# Minibinder design review: DNA polymerase III subunit chi

The starting design was an 84-residue helical minibinder set against the chi subunit of DNA polymerase III from Gammaproteobacteria. All structures and outcomes here were predicted by computation, and none came from an assay.

Target sequence: MTHATFYMIDETHLAADNDYLLHFACHQAAMSYRQGQKVYILAESKAQAEHIDEYLWQQEPDNFVPHNLIGEGPRGGSPVEIGWPELRHSGRRGILINLSQHAPNFAVTFSQVIDFVPCDEKLKQLARERYKLYRQAGIQLQTATAPDTP

Starting binder: DDEIEEDLEIVEEAMRRFRAAGSEEEKKAVKRQFRGRLGLILERLAEHGLGREAYSLMSESASDPEEFYEALIVMYEALKKLRQ

Co-folded model of the target and the binder:
Amino acid sequence: MTHATFYMIDETHLAADNDYLLHFACHQAAMSYRQGQKVYILAESKAQAEHIDEYLWQQEPDNFVPHNLIGEGPRGGSPVEIGWPELRHSGRRGILINLSQHAPNFAVTFSQVIDFVPCDEKLKQLARERYKLYRQAGIQLQTATAPDTP
Amino acid sequence: DDEIEEDLEIVEEAMRRFRAAGSEEEKKAVKRQFRGRLGLILERLAEHGLGREAYSLMSESASDPEEFYEALIVMYEALKKLRQ
């Protein structure tokens, strides 16, 4: 049974941190890794995936998470893999963090999905469409307010 | 012990490939090719209280490619300590 949480992001989050979404996604990936889960971060673009990759390498050593971009990791992939649309992730993973505007058709293969409702009206409408697609796929849904700090 | 020997082999190969690289583009490609595997090794070293210096060098290597090679040296020495 797949469960998905949509975290609601508002203007105060973005005012405090221009890159709130990326930082929150990376924090969630780190938490999931420390709980023994394998994570796939689906970025919107290759450029965003590369930004996430560099950001994770720049964390304090105690906060480091082993990770790789799709195609660059060890056999079976690191505990955290980062990709973008039209790629296939390595092996089985429990956690999907979806930063893309699309509802990936493979979301049902994960036990947990983390998704977002951005504050921009156009992107918010796309999030509503993802919510509908997940529901149609049998995914259990909930929403939550994103924390003030990521 | 088999994991440590495999880790040493990975680090040695990265060192060899980096030294053989003839251009900045080739050095970047070697770094990209190995970073995922090196990250797993750093996590294992961290479990034993080792590898903090190597991680710092690796993190800073975007601005100075020789820091990547220095990180590999530090990782190699740390892995040898675990083998003892």
């Amino acid at each position: 049974m797949t469960h998905a949480t949509f975290y609601m992001i508002d203007e105060t989050h973005l005012a405090a941190d221009n890159d709130y979404l990326l930082h929150f996604a990376c924090h969630q990936a780190a938490m999931s890794y420390r709980q023994g889960q394998k994570v796939y971060i689906l970025a919107e673009s290759k450029a965003q995936a590369e930004h996430i990759d560099e950001y994770l390498w720049q964390q304090e050593p105690d906060n480091f998470v082993p990770h790789n971009l799709i195609g660059e990791g060890p056999r079976g992939g690191s505990p955290v893999e980062i990709g973008w649309p039209e790629l296939r992730h390595s092996g089985r993973r429990g956690i999907l963090i979806n930063l893309s505007q699309h509802a990936p058709n493979f979301a049902v293969t994960f036990s947990q999905v983390i998704d977002f409702v951005p504050c921009d009206e156009k992107l918010k409408q796309l999030a509503r469409e993802r919510y509908k697609l997940y529901r149609q796929a049998g995914i259990q849904l909930q929403t939550a307010t994103a924390p003030d700090t990521p | 012990d088999d994991e440590i020997e495999e880790d040493l082999e990975i680090v040695e190969e990265a060192m060899r490939r980096f030294r053989a690289a003839g251009s900045e583009e080739e050095k970047k490609a070697v770094k990209r090719q190995f970073r995922g595997r090196l990250g797993l090794i750093l996590e294992r070293l961290a479990e034993h209280g080792l590898g903090r210096e190597a991680y710092s060098l690796m993190s800073e290597s975007a601005s100075d490619p020789e820091e990547f090679y220095e990180a590999l040296i530090v990782m190699y020495e740390a892995l040898k300590k675990l083998r003892q």

The binder met the target through helices 2 and 3. Its Arg35, Leu42, Tyr55 and Met58 gathered around target Trp57, while Tyr55 and Ser59 hydrogen-bonded to the target's backbone. Binder Arg37, Leu40 and Glu43 lay along proline-rich target loops. Salt bridges joined binder Arg32, Arg35 and Arg52 to target Glu72, Glu54 and Asp62, respectively.

Each variant was built on the running best and compared with it. Substitutions always refer to the binder.

## 1. L42A and E43M

Binder Leu42, in helix 2, rested on target Trp57, and its neighbor Glu43 hydrogen-bonded to target Tyr33 and touched Pro66. Replacing both was predicted to be very damaging. The variant had no reliable placement on the target. Alanine probably left Trp57 less covered, and methionine could not replace the carboxylate's hydrogen bond, but the two effects could not be separated.

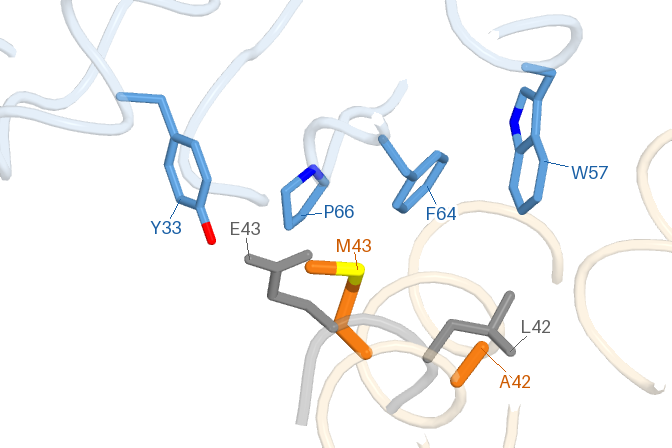
L42A and E43M near target Tyr33, Trp57, Phe64 and Pro66, with old side chains gray, new ones orange and target residues blue. Each close-up shows one of several predicted models, with close polar atoms joined by dashes; the text follows the consensus of the predictions, so the two can differ.

## 2. G39W

Gly39, also in binder helix 2, only grazed target Trp57, Phe64 and Pro66. With tryptophan there, the design ranked far worse, and its position on the target became uncertain. Glycine lets a helix approach a surface closely, so the light contact may have reflected a tight space with no room for an indole ring.

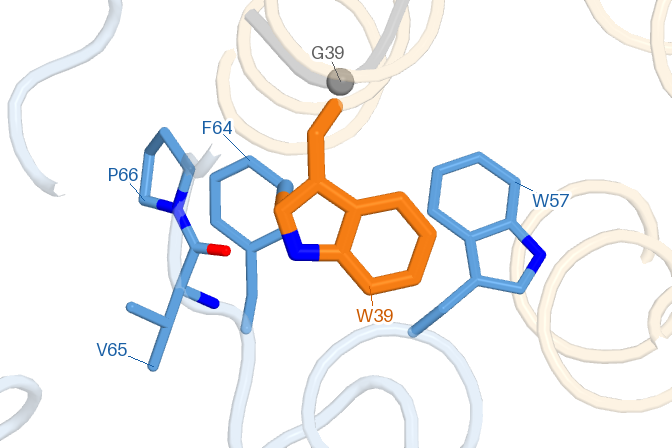
G39W beside target Trp57, Phe64, Val65 and Pro66.

## 3. Q33E

Binder Gln33 sat in helix 2 at the edge of the interface, brushing target Glu72. Glutamate outperformed it in silico, and Q33E entered the running best. The contact remained just as faint and did not explain the gain, particularly as the new charge matched that of Glu72.

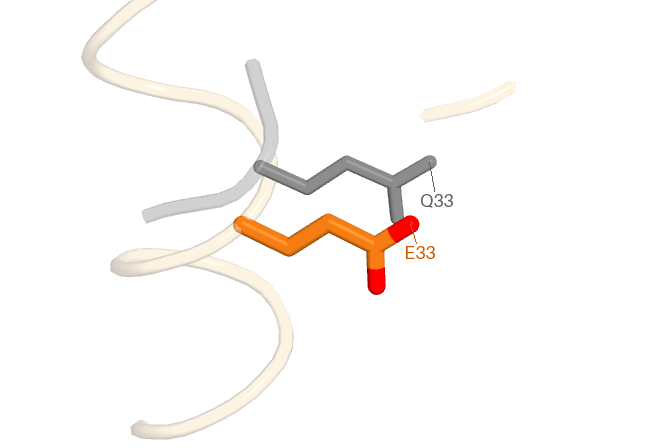
Q33E, with no target residue near enough to be drawn.

## 4. A62S

In helix 3, binder Ala62 made glancing contact with target Glu54. The substitution to serine was expected to help and was carried forward. Ser62 lightly touched target Glu54 and Gln58, while binder Arg37 lost its contact with target Pro74. A small hydroxyl could suit these polar neighbors, although no steady hydrogen bond appeared in this model.

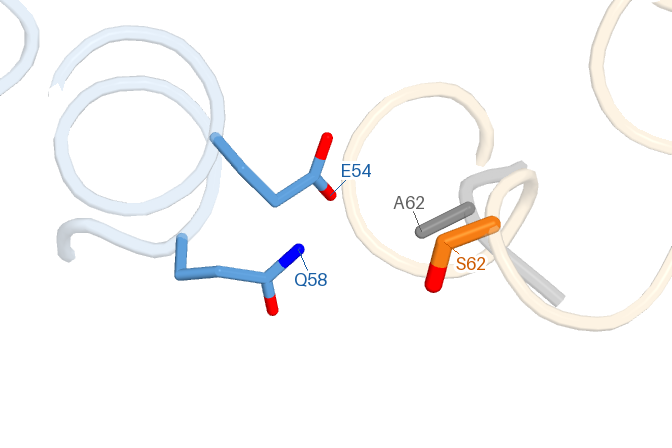
A62S next to target Glu54 and Gln58.

## 5. S62N

The newly installed binder Ser62, just within reach of target Glu54 and Gln58, was changed to asparagine. This variant ranked worse, so serine stayed. Asn62 did hydrogen-bond to target Glu54, and binder Arg37 returned to target Pro74. The contacts thus offered no reason for the decline, and showed that an added hydrogen bond need not improve a design.

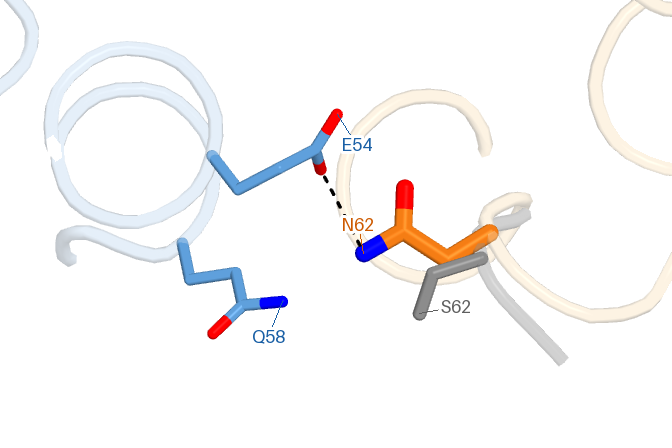
S62N with target Glu54 and Gln58.

## 6. L40Y

Binder Leu40 extended from helix 2 onto target Pro66, Pro74 and Pro79. Tyrosine was predicted to be severely damaging, and no dependable bound arrangement emerged. Aromatic rings often stack well on proline, but here a broad, rigid ring may not have fitted between the loops.

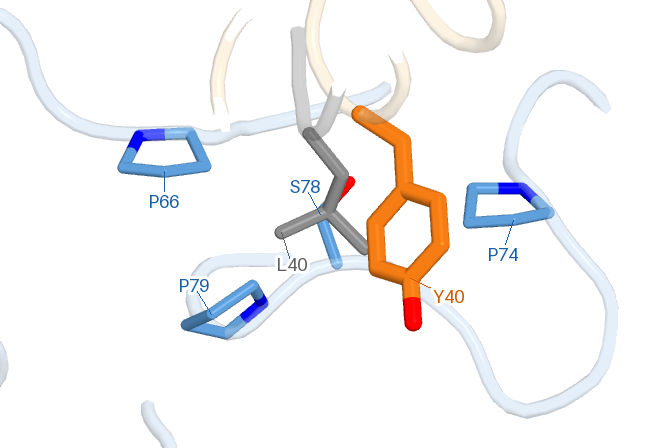
L40Y among target Pro66, Pro74, Ser78 and Pro79.

## 7. R32A and L42Q

In the running best, binder Arg32 only skimmed target Glu72, while Leu42 still lay against target Trp57. The double substitution underperformed badly in silico, leaving the binder without a convincing placement. A polar amide was plausibly a poor replacement for leucine beside an indole ring, though removing a positive charge near an acidic residue may also have mattered.

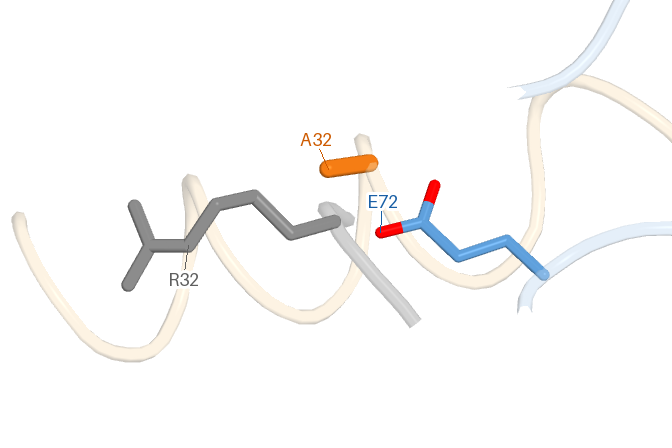
R32A near target Glu72.

## 8. L40F

Phenylalanine was the next replacement for binder Leu40, which touched target Pro66, Pro74 and Pro79. It ranked far worse, and the model could not settle how the binder sat. Since phenylalanine lacks tyrosine's hydroxyl, the shared aromatic ring was the likelier problem in both variants.

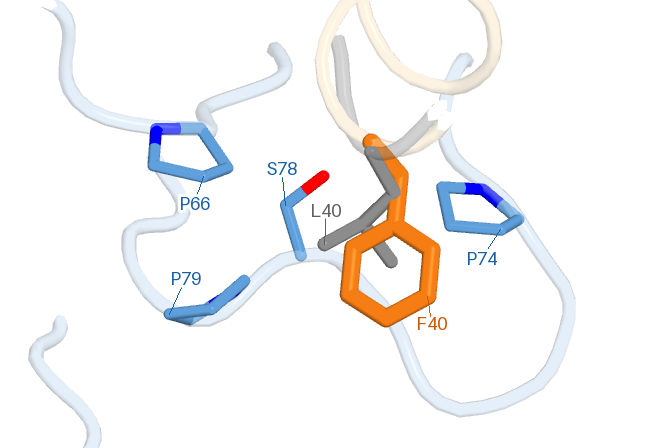
L40F facing target Pro66, Pro74, Ser78 and Pro79.

## 9. E67K, E70A and Y76E

Glu67, Glu70 and Tyr76 lay in binder helix 4, and none had lasting contact with the target. Together the substitutions were predicted to be advantageous, and all three joined the running best. The new residues also stayed off the target, but binder Arg37 regained target Pro74 and Ser62 formed a hydrogen bond to target Glu54. An indirect effect through charge balance or helix stability was possible, with no single substitution identifiable as its source.

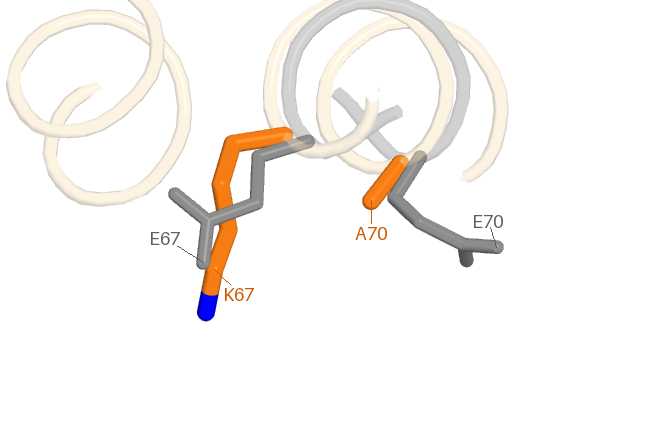
E67K and E70A, with no target residue within drawing range.

## 10. I41A and A46I

Neither Ile41 nor Ala46, both in binder helix 2, touched the target consistently. The variant that exchanged their side chains ranked better and became the running best. Ala41 remained out of contact, whereas Ile46 reached target Phe64, which binder Leu42 now met as well. Fuller hydrophobic cover of that ring was the likely benefit, although A46I was not tested apart from I41A.

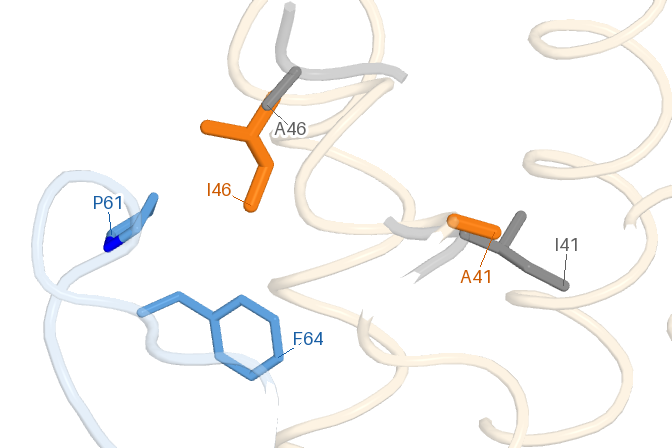
A46I and I41A, shown with target Pro61 and Phe64.

## 11. G39W and Y55A

Binder Gly39 lay close to target Trp57, Phe64 and Pro66. In helix 3, Tyr55 hydrogen-bonded to the backbone of target Trp57 and Gln59 and pressed against those residues, Pro61 and Phe64. Changing both was expected to hurt greatly.

Trp39 spread over target Pro66, Pro74 and Gly77 through Pro79, hydrogen-bonding to Ser78, but Ala55 kept only target Pro61. Binder Leu40 shifted from target Pro66 and Pro79 to Pro74, and Arg32 left target Glu72. The tryptophan seemed to have displaced Leu40. Because G39W had already fared very poorly alone, the cost of Y55A remained unclear.

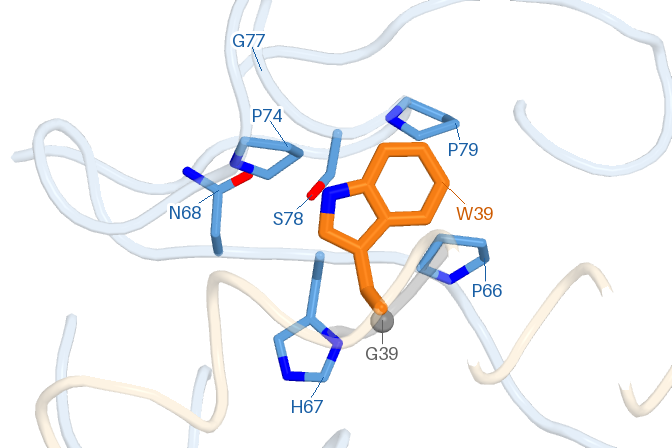
G39W against target Pro66, His67, Asn68, Pro74, Gly77, Ser78 and Pro79.

## 12. I46M and S62F

Binder Ile46 covered target Phe64, and Ser62 by now hydrogen-bonded to target Glu54 and Gln58. These larger replacements were predicted to be tolerated, with no clear gain, and were not kept. Met46 touched target Pro61 and Phe64, and Phe62 lay across target Glu54, Trp57 and Gln58. Binder Leu40 gained target Pro74, while Ser59 lost its backbone hydrogen bond to target Gln58. Added nonpolar contact may have offset the lost hydrogen bonds.

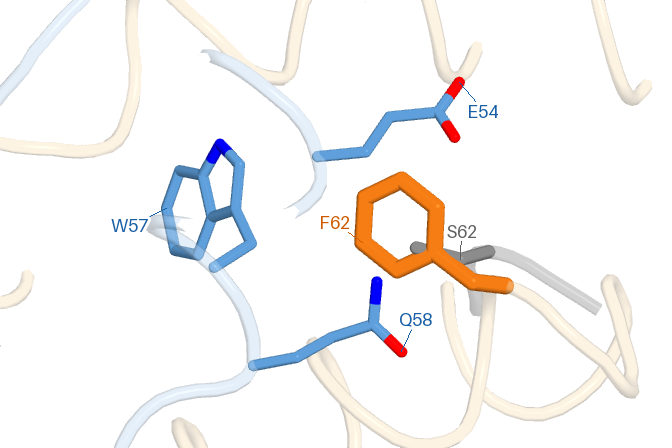
S62F alongside target Glu54, Trp57 and Gln58.

## 13. S62A

Reverting binder Ser62 to alanine removed the hydroxyl that bonded to target Glu54 and Gln58. The variant ranked about level with the running best, which kept its serine. Ala62 simply rested on target Glu54. Serine's earlier advantage apparently depended on the surrounding design, and its hydrogen bonds seemed to add little, perhaps because water could satisfy the same groups.

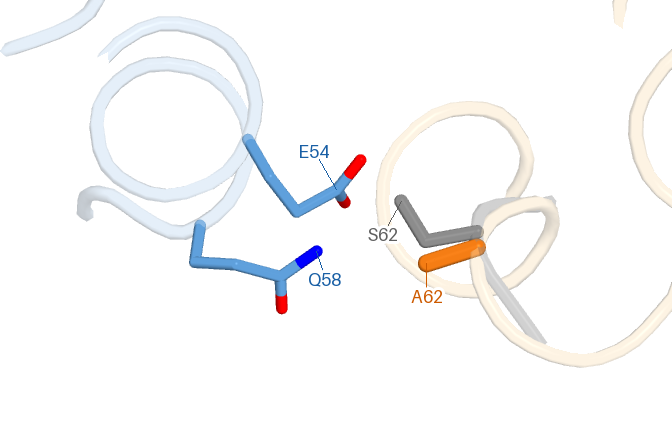
S62A beside target Glu54 and Gln58.

## 14. I46F and Y55L

Binder Ile46 and Tyr55 shared target Phe64, with Tyr55 also touching target Trp57, Gln59 and Pro61 and bonding to the backbone. In silico, the pair of substitutions performed about as well as the running best and was not adopted.

Phe46 met target Pro61 and Phe64, while Leu55 contacted both, plus Trp57 and Glu60, without tyrosine's hydrogen bonds. Binder Ser59 gained contact with target Gln58, but Leu42 left target Trp57, and the salt bridges from binder Arg32 and Arg52 to target Glu50 and Asp62 disappeared. Hydrophobic coverage may have mattered more here than the hydroxyl, though Phe46 could have masked a loss.

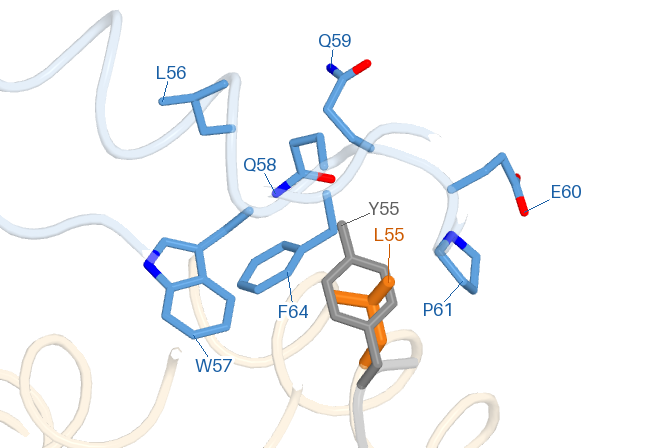
Y55L with the target stretch from Leu56 through Pro61, and Phe64.

## 15. L40N, R52Q and S59G

Binder Leu40 sat on target Pro66 and Pro79. In helix 3, Arg52 touched target Pro61 and paired with Asp62, while Ser59 hydrogen-bonded to target Trp57 and Gln58. The triple variant underperformed in silico.

Asn40 only brushed the proline-rich loops, Gln52 kept target Pro61 without the salt bridge, and Gly59 lost serine's hydrogen bonds. Binder Tyr55 added contact with target Glu60 and a bond to the Leu56 backbone. Any of the three losses could have contributed, as could glycine's tendency to loosen a helix.

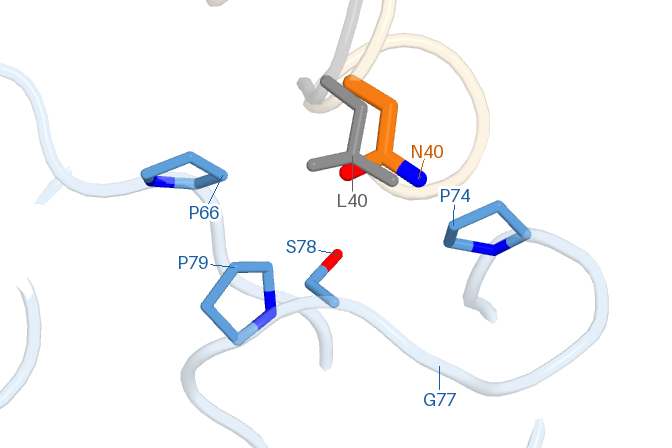
L40N near target Pro66, Pro74, Gly77, Ser78 and Pro79.

## 16. L40K

Binder Leu40, lying against target Pro66 and Pro79, was replaced by lysine alone. The change was predicted to be tolerated without benefit, so leucine remained. Lys40 kept the same proline contacts, probably because its flexible hydrocarbon stem could stand in for leucine where rigid rings could not.

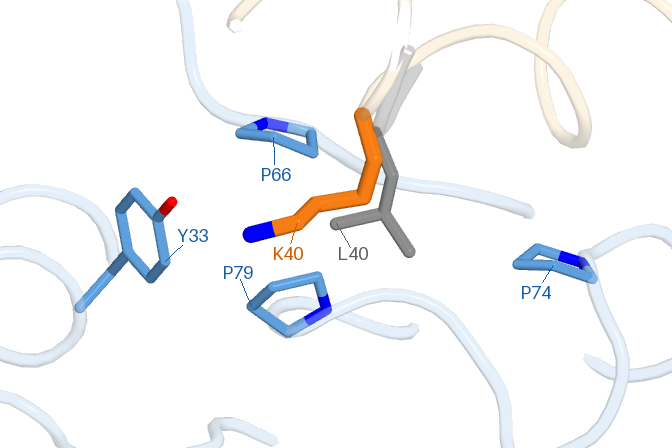
L40K with target Tyr33, Pro66, Pro74 and Pro79.

## The best design

The overall best came from variant 10 and carried Q33E, I41A, A46I, A62S, E67K, E70A and Y76E. It ranked far better than the start, and its interface was predicted with confidence.

Final binder: DDEIEEDLEIVEEAMRRFRAAGSEEEKKAVKREFRGRLGLALERLIEHGLGREAYSLMSESSSDPEKFYAALIVMEEALKKLRQ

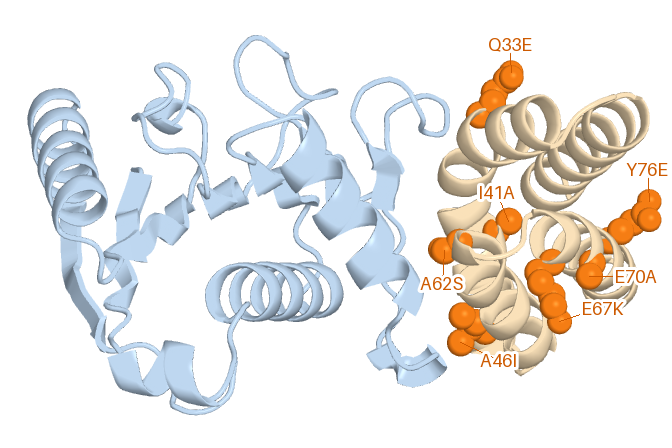
The final complex, with the target pale blue, the binder pale orange and side chains that differ from the start as orange spheres.

## What the target wants

The predictions favored hydrophobic cover over target Trp57 and Phe64, supplied by binder Leu42, Ile46, Tyr55 and Met58. Methionine or phenylalanine at binder position 46 and leucine at 55 were tolerated within paired substitutions. Both variants that replaced Leu42 with a small or polar residue ranked far worse, though each carried a second change.

Beside the target's proline-rich loops, the models preferred glycine to tryptophan at binder position 39, and a nonaromatic side chain with a hydrocarbon stretch, leucine or lysine, at 40. Aromatic rings at these positions were the clearest thing to avoid.

Around this core, the best model kept binder Arg32, Arg35 and Arg52 opposite target Glu50, Glu54 and Asp62, binder Glu43 bonded to target Tyr33, and binder Ser59 bonded to the target's backbone. None was tested alone, so retaining them was the cautious choice. Binder position 62 was more permissive: serine and alanine ended up level, although asparagine ranked worse. Throughout, the predictions favored a good fit on the hydrophobic patch and the prolines, while extra hydrogen bonds were no guarantee of a better design.